Q: The target is lysozyme, with this sequence: MRQELLDSIKRSEGWRSQMYKDTLGIPTIGYGFAIKDLVLDEDVGEIILKRKIVYLIERIGKTFDWYKDMPFEVQDSIVEVCYQLGIRGFSKFKKTINFLKERDFLSAGDEFLDSKWAKQTPNRANRLADIVRKSEGK

The starting minibinder is: SNPEADKVADHNQAIIQKAADILETSGSIAEAISRLEGLLKEYEKDEDAEHAVDTIRDLILIAKLNQ

Predicted starting complex, target first:
């Protein structure tokens, strides 16, 4: 797991030691962990987050045989999308995935923005779409 | 648009709301854990509930850390 990916998820989720509701109304604590009325120390939260990311990367690679062929920034963007939506949710972005497999990163990034996800979390969606588009030609 | 992705997200959000209701209505951490474990069993084989199941597992772990 690259440190840049961990730092990206930490910034995107933000740290919360007590539960709050995210933009979708989901109860959340720590770096995007969902929980009500419990307390989580930041160092324990980071350990949990690291384990989740490592396992998620493993599952993504087993699910999408093309994943390891992508530029590292695209790989990390996929991990962050899957962290927020799950692998099953990401797998339904069929047009985006086809553009990624064709290495048409301009179209892949634009297609991510055409979604309910992008409207509900526009700052994250635009940032990740920009990273993907900037990988064009790699 | 991505209606299939939206359906999966809505499905997971509905399940996560059940987990949130458990946390809001349980009288103790032990009760919340027991009810969350039941919810986990209900959905653990549902392929469209992957995100919610992962969230429920996180909630159980964090609740146990607070016992």
């Amino acid at each position: 797991m690259r440190q840049e990916l961990l730092d990206s998820i930490k910034r995107s989720e933000g740290w919360r030691s007590q539960m709050y509701k995210d933009t979708l109304g989901i109860p959340t604590i720590g770096y995007g962990f969902a929980i009500k009325d419990l307390v989580l120390d930041e160092d324990v939260g980071e350990i949990i987050l690291k384990r989740k990311i490592v396992y998620l990367i493993e599952r993504i690679g087993k699910t999408f045989d093309w994943y390891k062929d992508m530029p590292f920034e695209v790989q990390d963007s996929i991990v962050e999308v899957c962290y927020q939506l799950g692998i099953r949710g990401f797998s339904k972005f069929k047009k985006t995935i086809n553009f990624l497999k064709e290495r048409d990163f301009l179209s892949a990034g634009d297609e991510f923005l055409d979604s309910k996800w992008a409207k509900q979390t526009p700052n994250r969606a635009n940032r990740l779409a920009d990273i993907v588009r900037k990988s064009e030609g790699k | 648009s991505n209606p299939e992705a939206d359906k999966v997200a809505d499905h997971n959000q509905a399940i996560i709301q059940k987990a949130a209701d458990i946390l809001e209505t349980s009288g103790s951490i032990a009760e919340a854990i027991s009810r969350l474990e039941g919810l986990l069993k209900e959905y653990e084989k549902d392929e469209d509930a992957e995100h919610a199941v992962d969230t429920i597992r996180d909630l159980i772990l964090i609740a146990k850390l607070n016992q």

A: All the structures and binding effects discussed here are computed predictions, and none has been measured.

Q: How does the binder mutation S1G compare with the starting design?

A: It is predicted to be deleterious. The binder's N-terminal Ser1 makes a backbone hydrogen bond to the target's Asp114, whereas the glycine variant cannot be placed on the target with confidence. Glycine could in principle make the same bond, so its extra flexibility may be the problem. The starting design remains the reference, the best design so far.

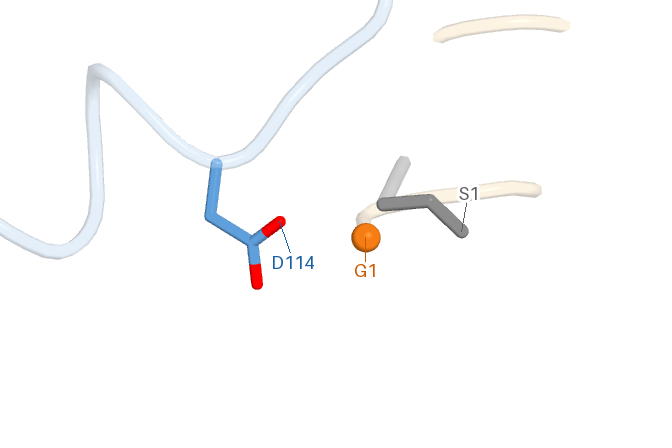
S1G beside the target's Asp114, with the old side chain in gray, the new one in orange and target residues in blue. The close-ups each come from a single predicted structure, whose polar contacts are dashed; the text counts only contacts that most of the models share.

Q: What about A5S, in the binder's first helix?

A: This is a far poorer predicted binder, and it is dropped. Ala5 rests against the target's Lys92 and Phe93, and with serine the binding position becomes uncertain. A methyl group suits an aromatic ring and the hydrocarbon part of a lysine, while a hydroxyl there probably gives up water without finding a good partner.

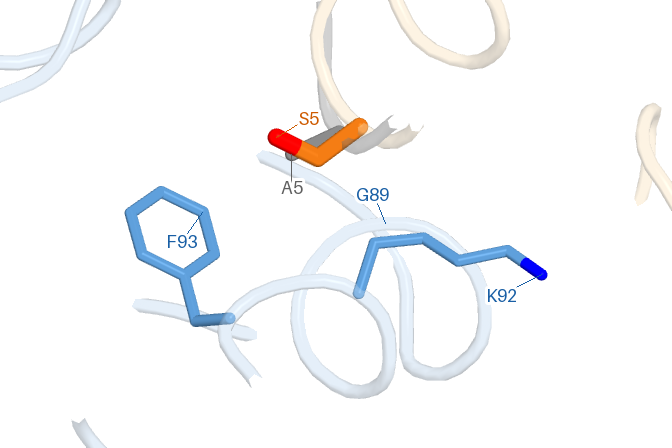
A5S overlaid on the reference pose, near the target's Gly89, Lys92 and Phe93.

Q: Further along that helix, what does D10N do?

A: The mutation is predicted to be strongly deleterious. The binder's Asp10 forms a salt bridge with the target's Lys116, and the variant has no dependable docked arrangement. Asparagine is nearly the same size but uncharged, which suggests that the negative charge is what matters. Asp10 stays.

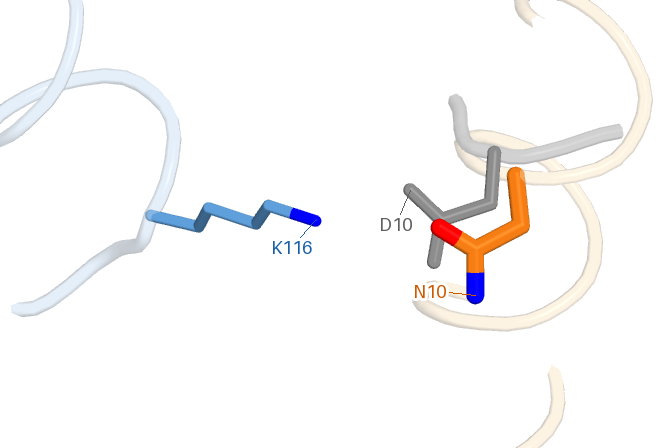
D10N and the target's Lys116, with the variant superimposed on the reference pose.

Q: And E4M, near the start of the same helix?

A: Predicted binding is much poorer, so the reference is unchanged. The binder's Glu4 lies against the target's Lys92; with methionine, the complex is no longer reliably modelled. Methionine keeps a long side chain but lacks the carboxylate. Although the original contact is not a salt bridge, a negative charge near that lysine may still help.

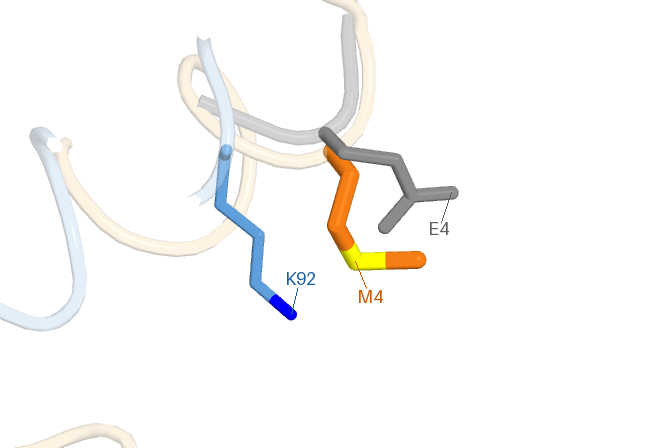
E4M next to the target's Lys92, shown on the reference pose.

Q: How does D48S fare, in the loop before the binder's third helix?

A: It is predicted to be highly deleterious and is not kept. Asp48 makes a salt bridge with the target's Arg88, and the serine variant has no clear placement. A short, neutral hydroxyl is probably a weak substitute for a carboxylate facing an arginine.

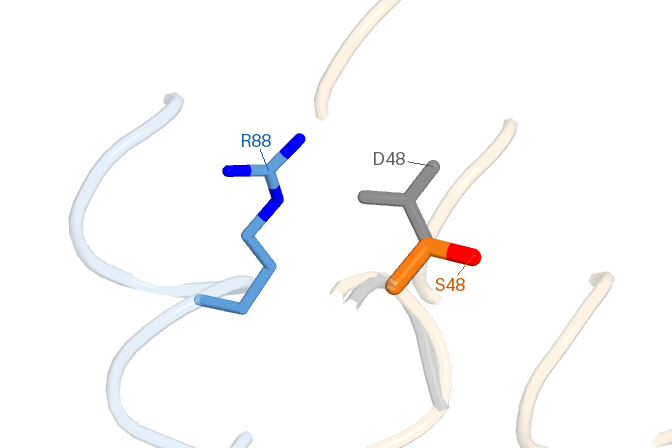
D48S laid over the reference pose, with the target's Arg88.

Q: What happens with N66F, near the binder's C-terminus?

A: The result is a much poorer predicted binder. Asn66, in the third helix, touches the target's Leu38 and hydrogen-bonds to the backbone of Val39. With phenylalanine, the docking is unresolved. The neighboring target side chains are nonpolar, but their backbone offers polar groups that an amide can satisfy and a phenyl ring presumably cannot. Asn66 is retained.

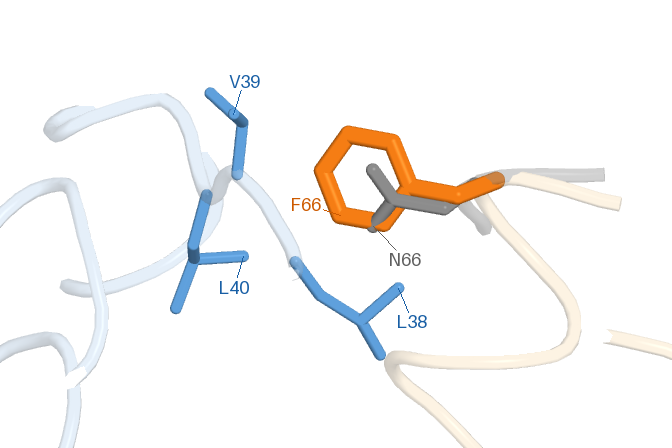
N66F on the reference pose, alongside the target's Leu38, Val39 and Leu40.

Q: Back at binder position 4, what is the effect of E4S?

A: The prediction is strongly deleterious. Glu4's contact with the target's Lys92 again gives way to an uncertain complex. Since a long nonpolar residue and a small polar one both fare badly, the likeliest common cause is the loss of glutamate's charge. The starting design is still the reference.

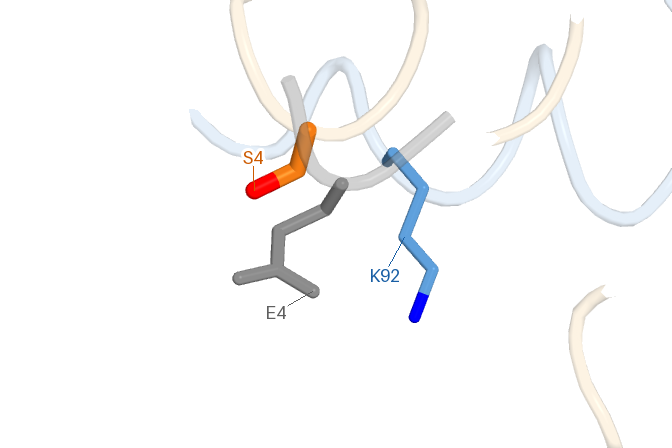
E4S in close-up with the target's Lys92.

Q: What about T55I, in the binder's third helix?

A: It is predicted to be beneficial, and this variant becomes the reference. Threonine only grazes the target's Ala34, and isoleucine does the same. Elsewhere, the binder's His51 gains a contact with the target's Gly86. Replacing a hydroxyl with hydrocarbon might steady the helix or suit the nonpolar alanine, but the contacts offer little explanation.

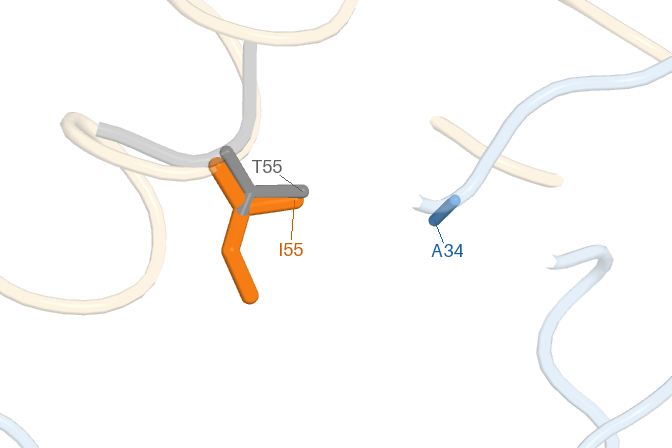
T55I near the target's Ala34.

Q: With Ile55 in place, how does D10K do?

A: The variant is a far poorer predicted binder and is discarded. The salt bridge from the binder's Asp10 to the target's Lys116 is no longer possible, and no trustworthy pose emerges. Two lysines would be expected to repel each other, but neutral asparagine also does badly, so losing the acid may be explanation enough.

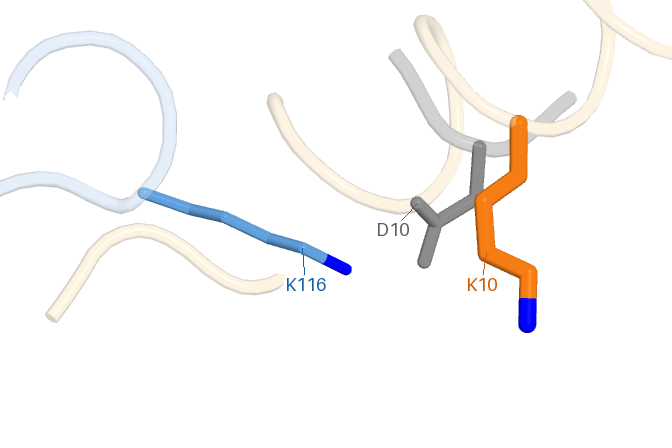
D10K and the target's Lys116.

Q: One position earlier, what does A9Y do?

A: This mutation is predicted to be highly beneficial and joins Ile55 in the reference. The binder's Ala9 has no consistent contact with the target, whereas tyrosine reaches Leu85, Lys116, Trp117 and Gln120. Its ring probably fills space that alanine leaves empty, covering nonpolar and aromatic surface.

The binder's Asn2 also gains a hydrogen bond to the target's Glu111. Meanwhile, the binder's Val8 loses touch with the target's Arg88, and the binder's His51 with the target's Gly86, losses that the gains apparently outweigh.

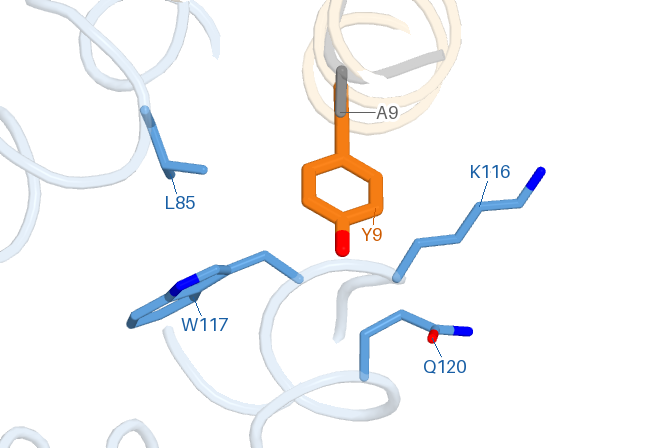
A9Y among the target's Leu85, Lys116, Trp117 and Gln120.

Q: How does S1N compare with this reference?

A: It is predicted to be neutral, so Ser1 stays. In this background the binder's first residue makes backbone hydrogen bonds to the target's Lys95 and Asp114, and asparagine preserves them. Bonds made by the main chain plausibly depend little on which side chain is attached.

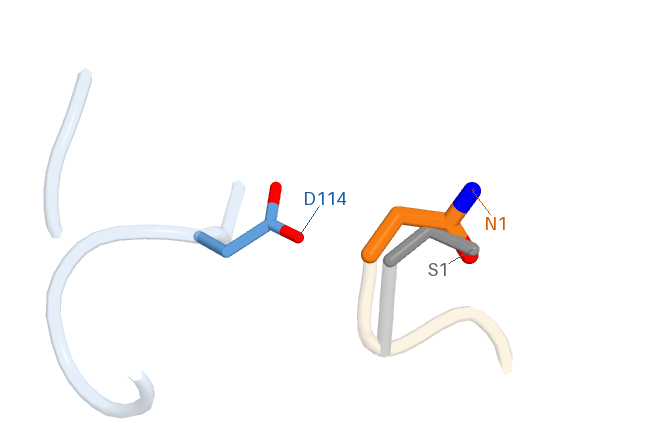
S1N beside the target's Asp114.

Q: What about E24H in the binder's first helix, together with V53S in its third?

A: The pair gives a better predicted binder, and both mutations enter the reference. Glu24, which pairs with the target's Lys21 in the starting design, has no stable target contact by this stage. His24 settles against the target's Tyr31, where an interaction between the rings could help.

Neither valine nor serine at binder position 53 engages the target consistently, and the salt bridge from the binder's Asp54 to the target's Lys52 is lost. The histidine contact is the more visible explanation, but neither mutation appears alone, so the credit cannot be assigned.

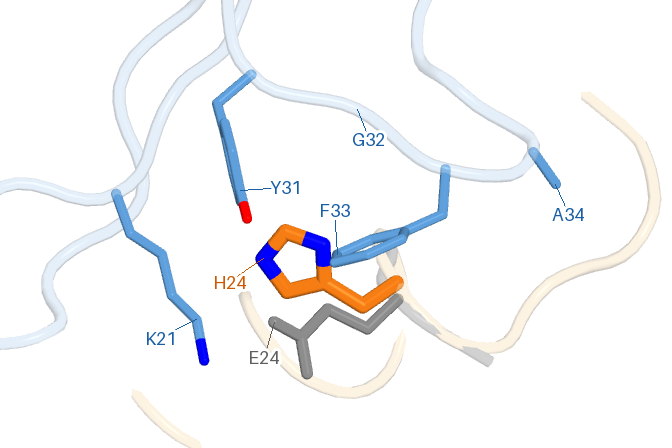
E24H with the target's Lys21, Tyr31, Gly32, Phe33 and Ala34.

Q: At the binder's N-terminus, what comes of S1R?

A: Predicted binding is essentially unchanged, and the reference stands. Arginine keeps the backbone hydrogen bond that Ser1 makes to the target's Asp114, and its positive charge adds no salt bridge. With serine, asparagine and arginine all tolerated, glycine's poorer showing in the starting background plausibly reflects a looser backbone.

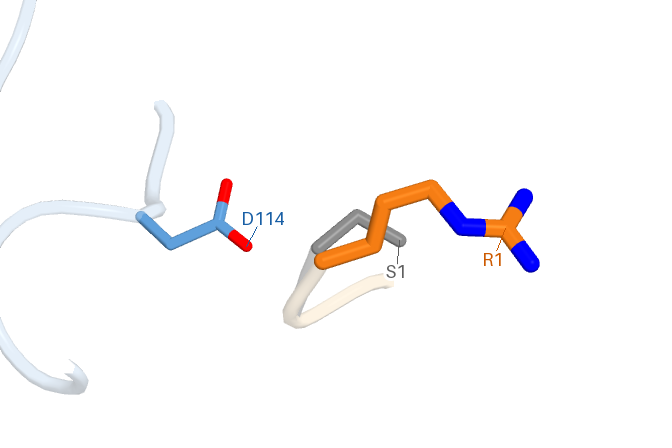
S1R next to the target's Asp114.

Q: How do I16L and H51L fare together?

A: The combination is predicted to be neutral and is not adopted. In the binder's first helix, Leu16 contacts the target's Ile26 just as Ile16 does. In the third helix, His51 touches the target's Gln84 and Leu85 and hydrogen-bonds to the Gln84 backbone. Leucine gives up that bond, keeps the other contacts and adds the target's Gly86.

The binder's Ile62 also picks up the target's Leu38. Extra nonpolar contact may compensate for the lost bond, though opposing effects of the two mutations cannot be excluded.

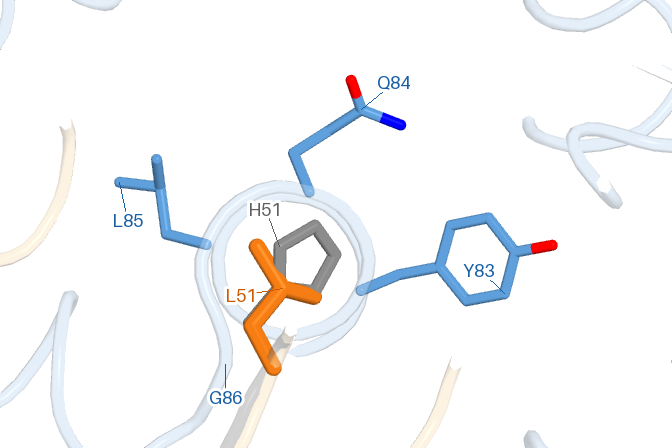
H51L near the target's Tyr83, Gln84, Leu85 and Gly86.

Q: And S26N, in the loop after the binder's first helix?

A: This variant is neither a better nor a poorer predicted binder, so serine is kept. Ser26 only brushes the target's Ala34 and Ile35, and asparagine makes no lasting contact, suggesting a peripheral position. The binder's Tyr9 gains a hydrogen bond to the target's Gln120, without an evident net benefit.

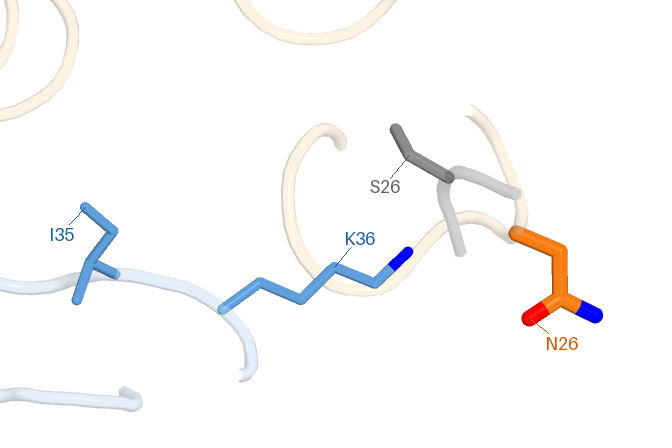
S26N with the target's Ile35 and Lys36.

Q: What does N66M do to the binder?

A: It is predicted to be severely deleterious, and Asn66 remains. Asparagine lies against the target's Leu38 and Val39 and bonds to the Val39 backbone, while the methionine variant cannot be docked convincingly. Flexible methionine does as badly as rigid phenylalanine, pointing to the missing amide hydrogen bond as the probable shared cause.

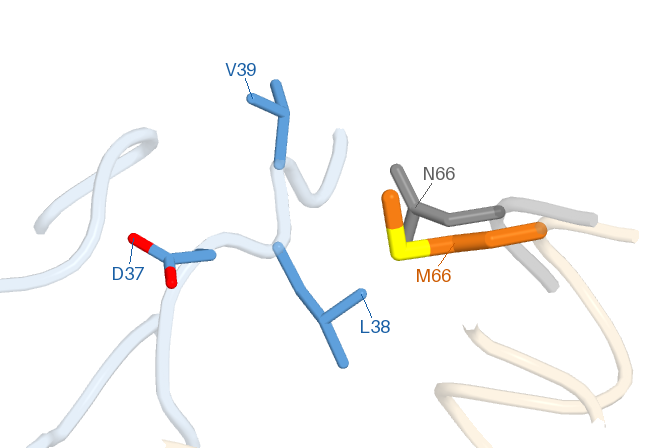
N66M beside the target's Asp37, Leu38 and Val39.

Q: What is the effect of Y9F in the binder's first helix?

A: A neutral one is predicted, and the reference keeps Tyr9. Phenylalanine meets the same target residues as tyrosine: Leu85, Lys116, Trp117 and Gln120. Elsewhere, the binder's Glu4 gains a salt bridge with the target's Lys94. The hydroxyl seems dispensable, implying that the ring supplies most of the advantage over alanine.

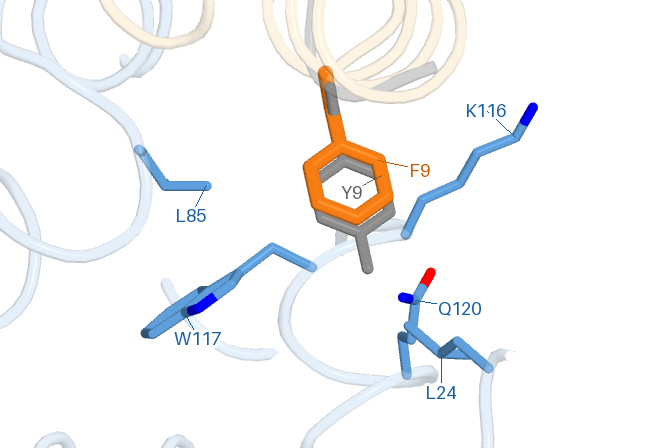
Y9F among the target's Leu24, Leu85, Lys116, Trp117 and Gln120.

Q: Which design is best overall?

A: The one carrying A9Y, E24H, V53S and T55I. It is a far better predicted binder than the starting design, and its interface is modelled with confidence. Its sequence is: SNPEADKVYDHNQAIIQKAADILHTSGSIAEAISRLEGLLKEYEKDEDAEHASDIIRDLILIAKLNQ

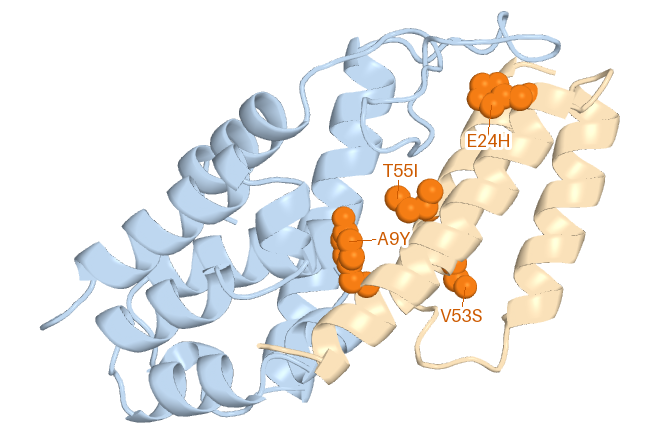
The whole final complex, with the target in pale blue, the binder in pale orange and side chains that differ from the start as orange spheres.

Q: What does this target want from a binder?

A: The predictions favor an aromatic ring at binder position 9, either tyrosine or phenylalanine, against the target's Leu85, Lys116, Trp117 and Gln120. They favor acidic residues at binder positions 4, 10 and 48, facing the target's Lys92, Lys116 and Arg88 respectively. Position 5 prefers alanine to serine beside the target's Phe93, and position 66 prefers asparagine, which bonds to the target's Val39 backbone. Isoleucine is favored at binder position 55, and His24 with Ser53 is supported as a pair.

The modelled interface also includes salt bridges from the binder's Glu47, Glu50 and Asp58 to the target's Arg88, Arg59 and Lys52, and nonpolar contacts from the binder's Leu61 and Ile62 to the target's Ile48 and Leu40, though no variant probes these positions.

There appears to be latitude at binder positions 1 and 26, and for leucines at 16 and 51 together. The predictions argue against glycine at position 1, a hydroxyl at 5, a nonpolar replacement at 66, and removing or reversing the negative charges that face the target's lysines and arginines.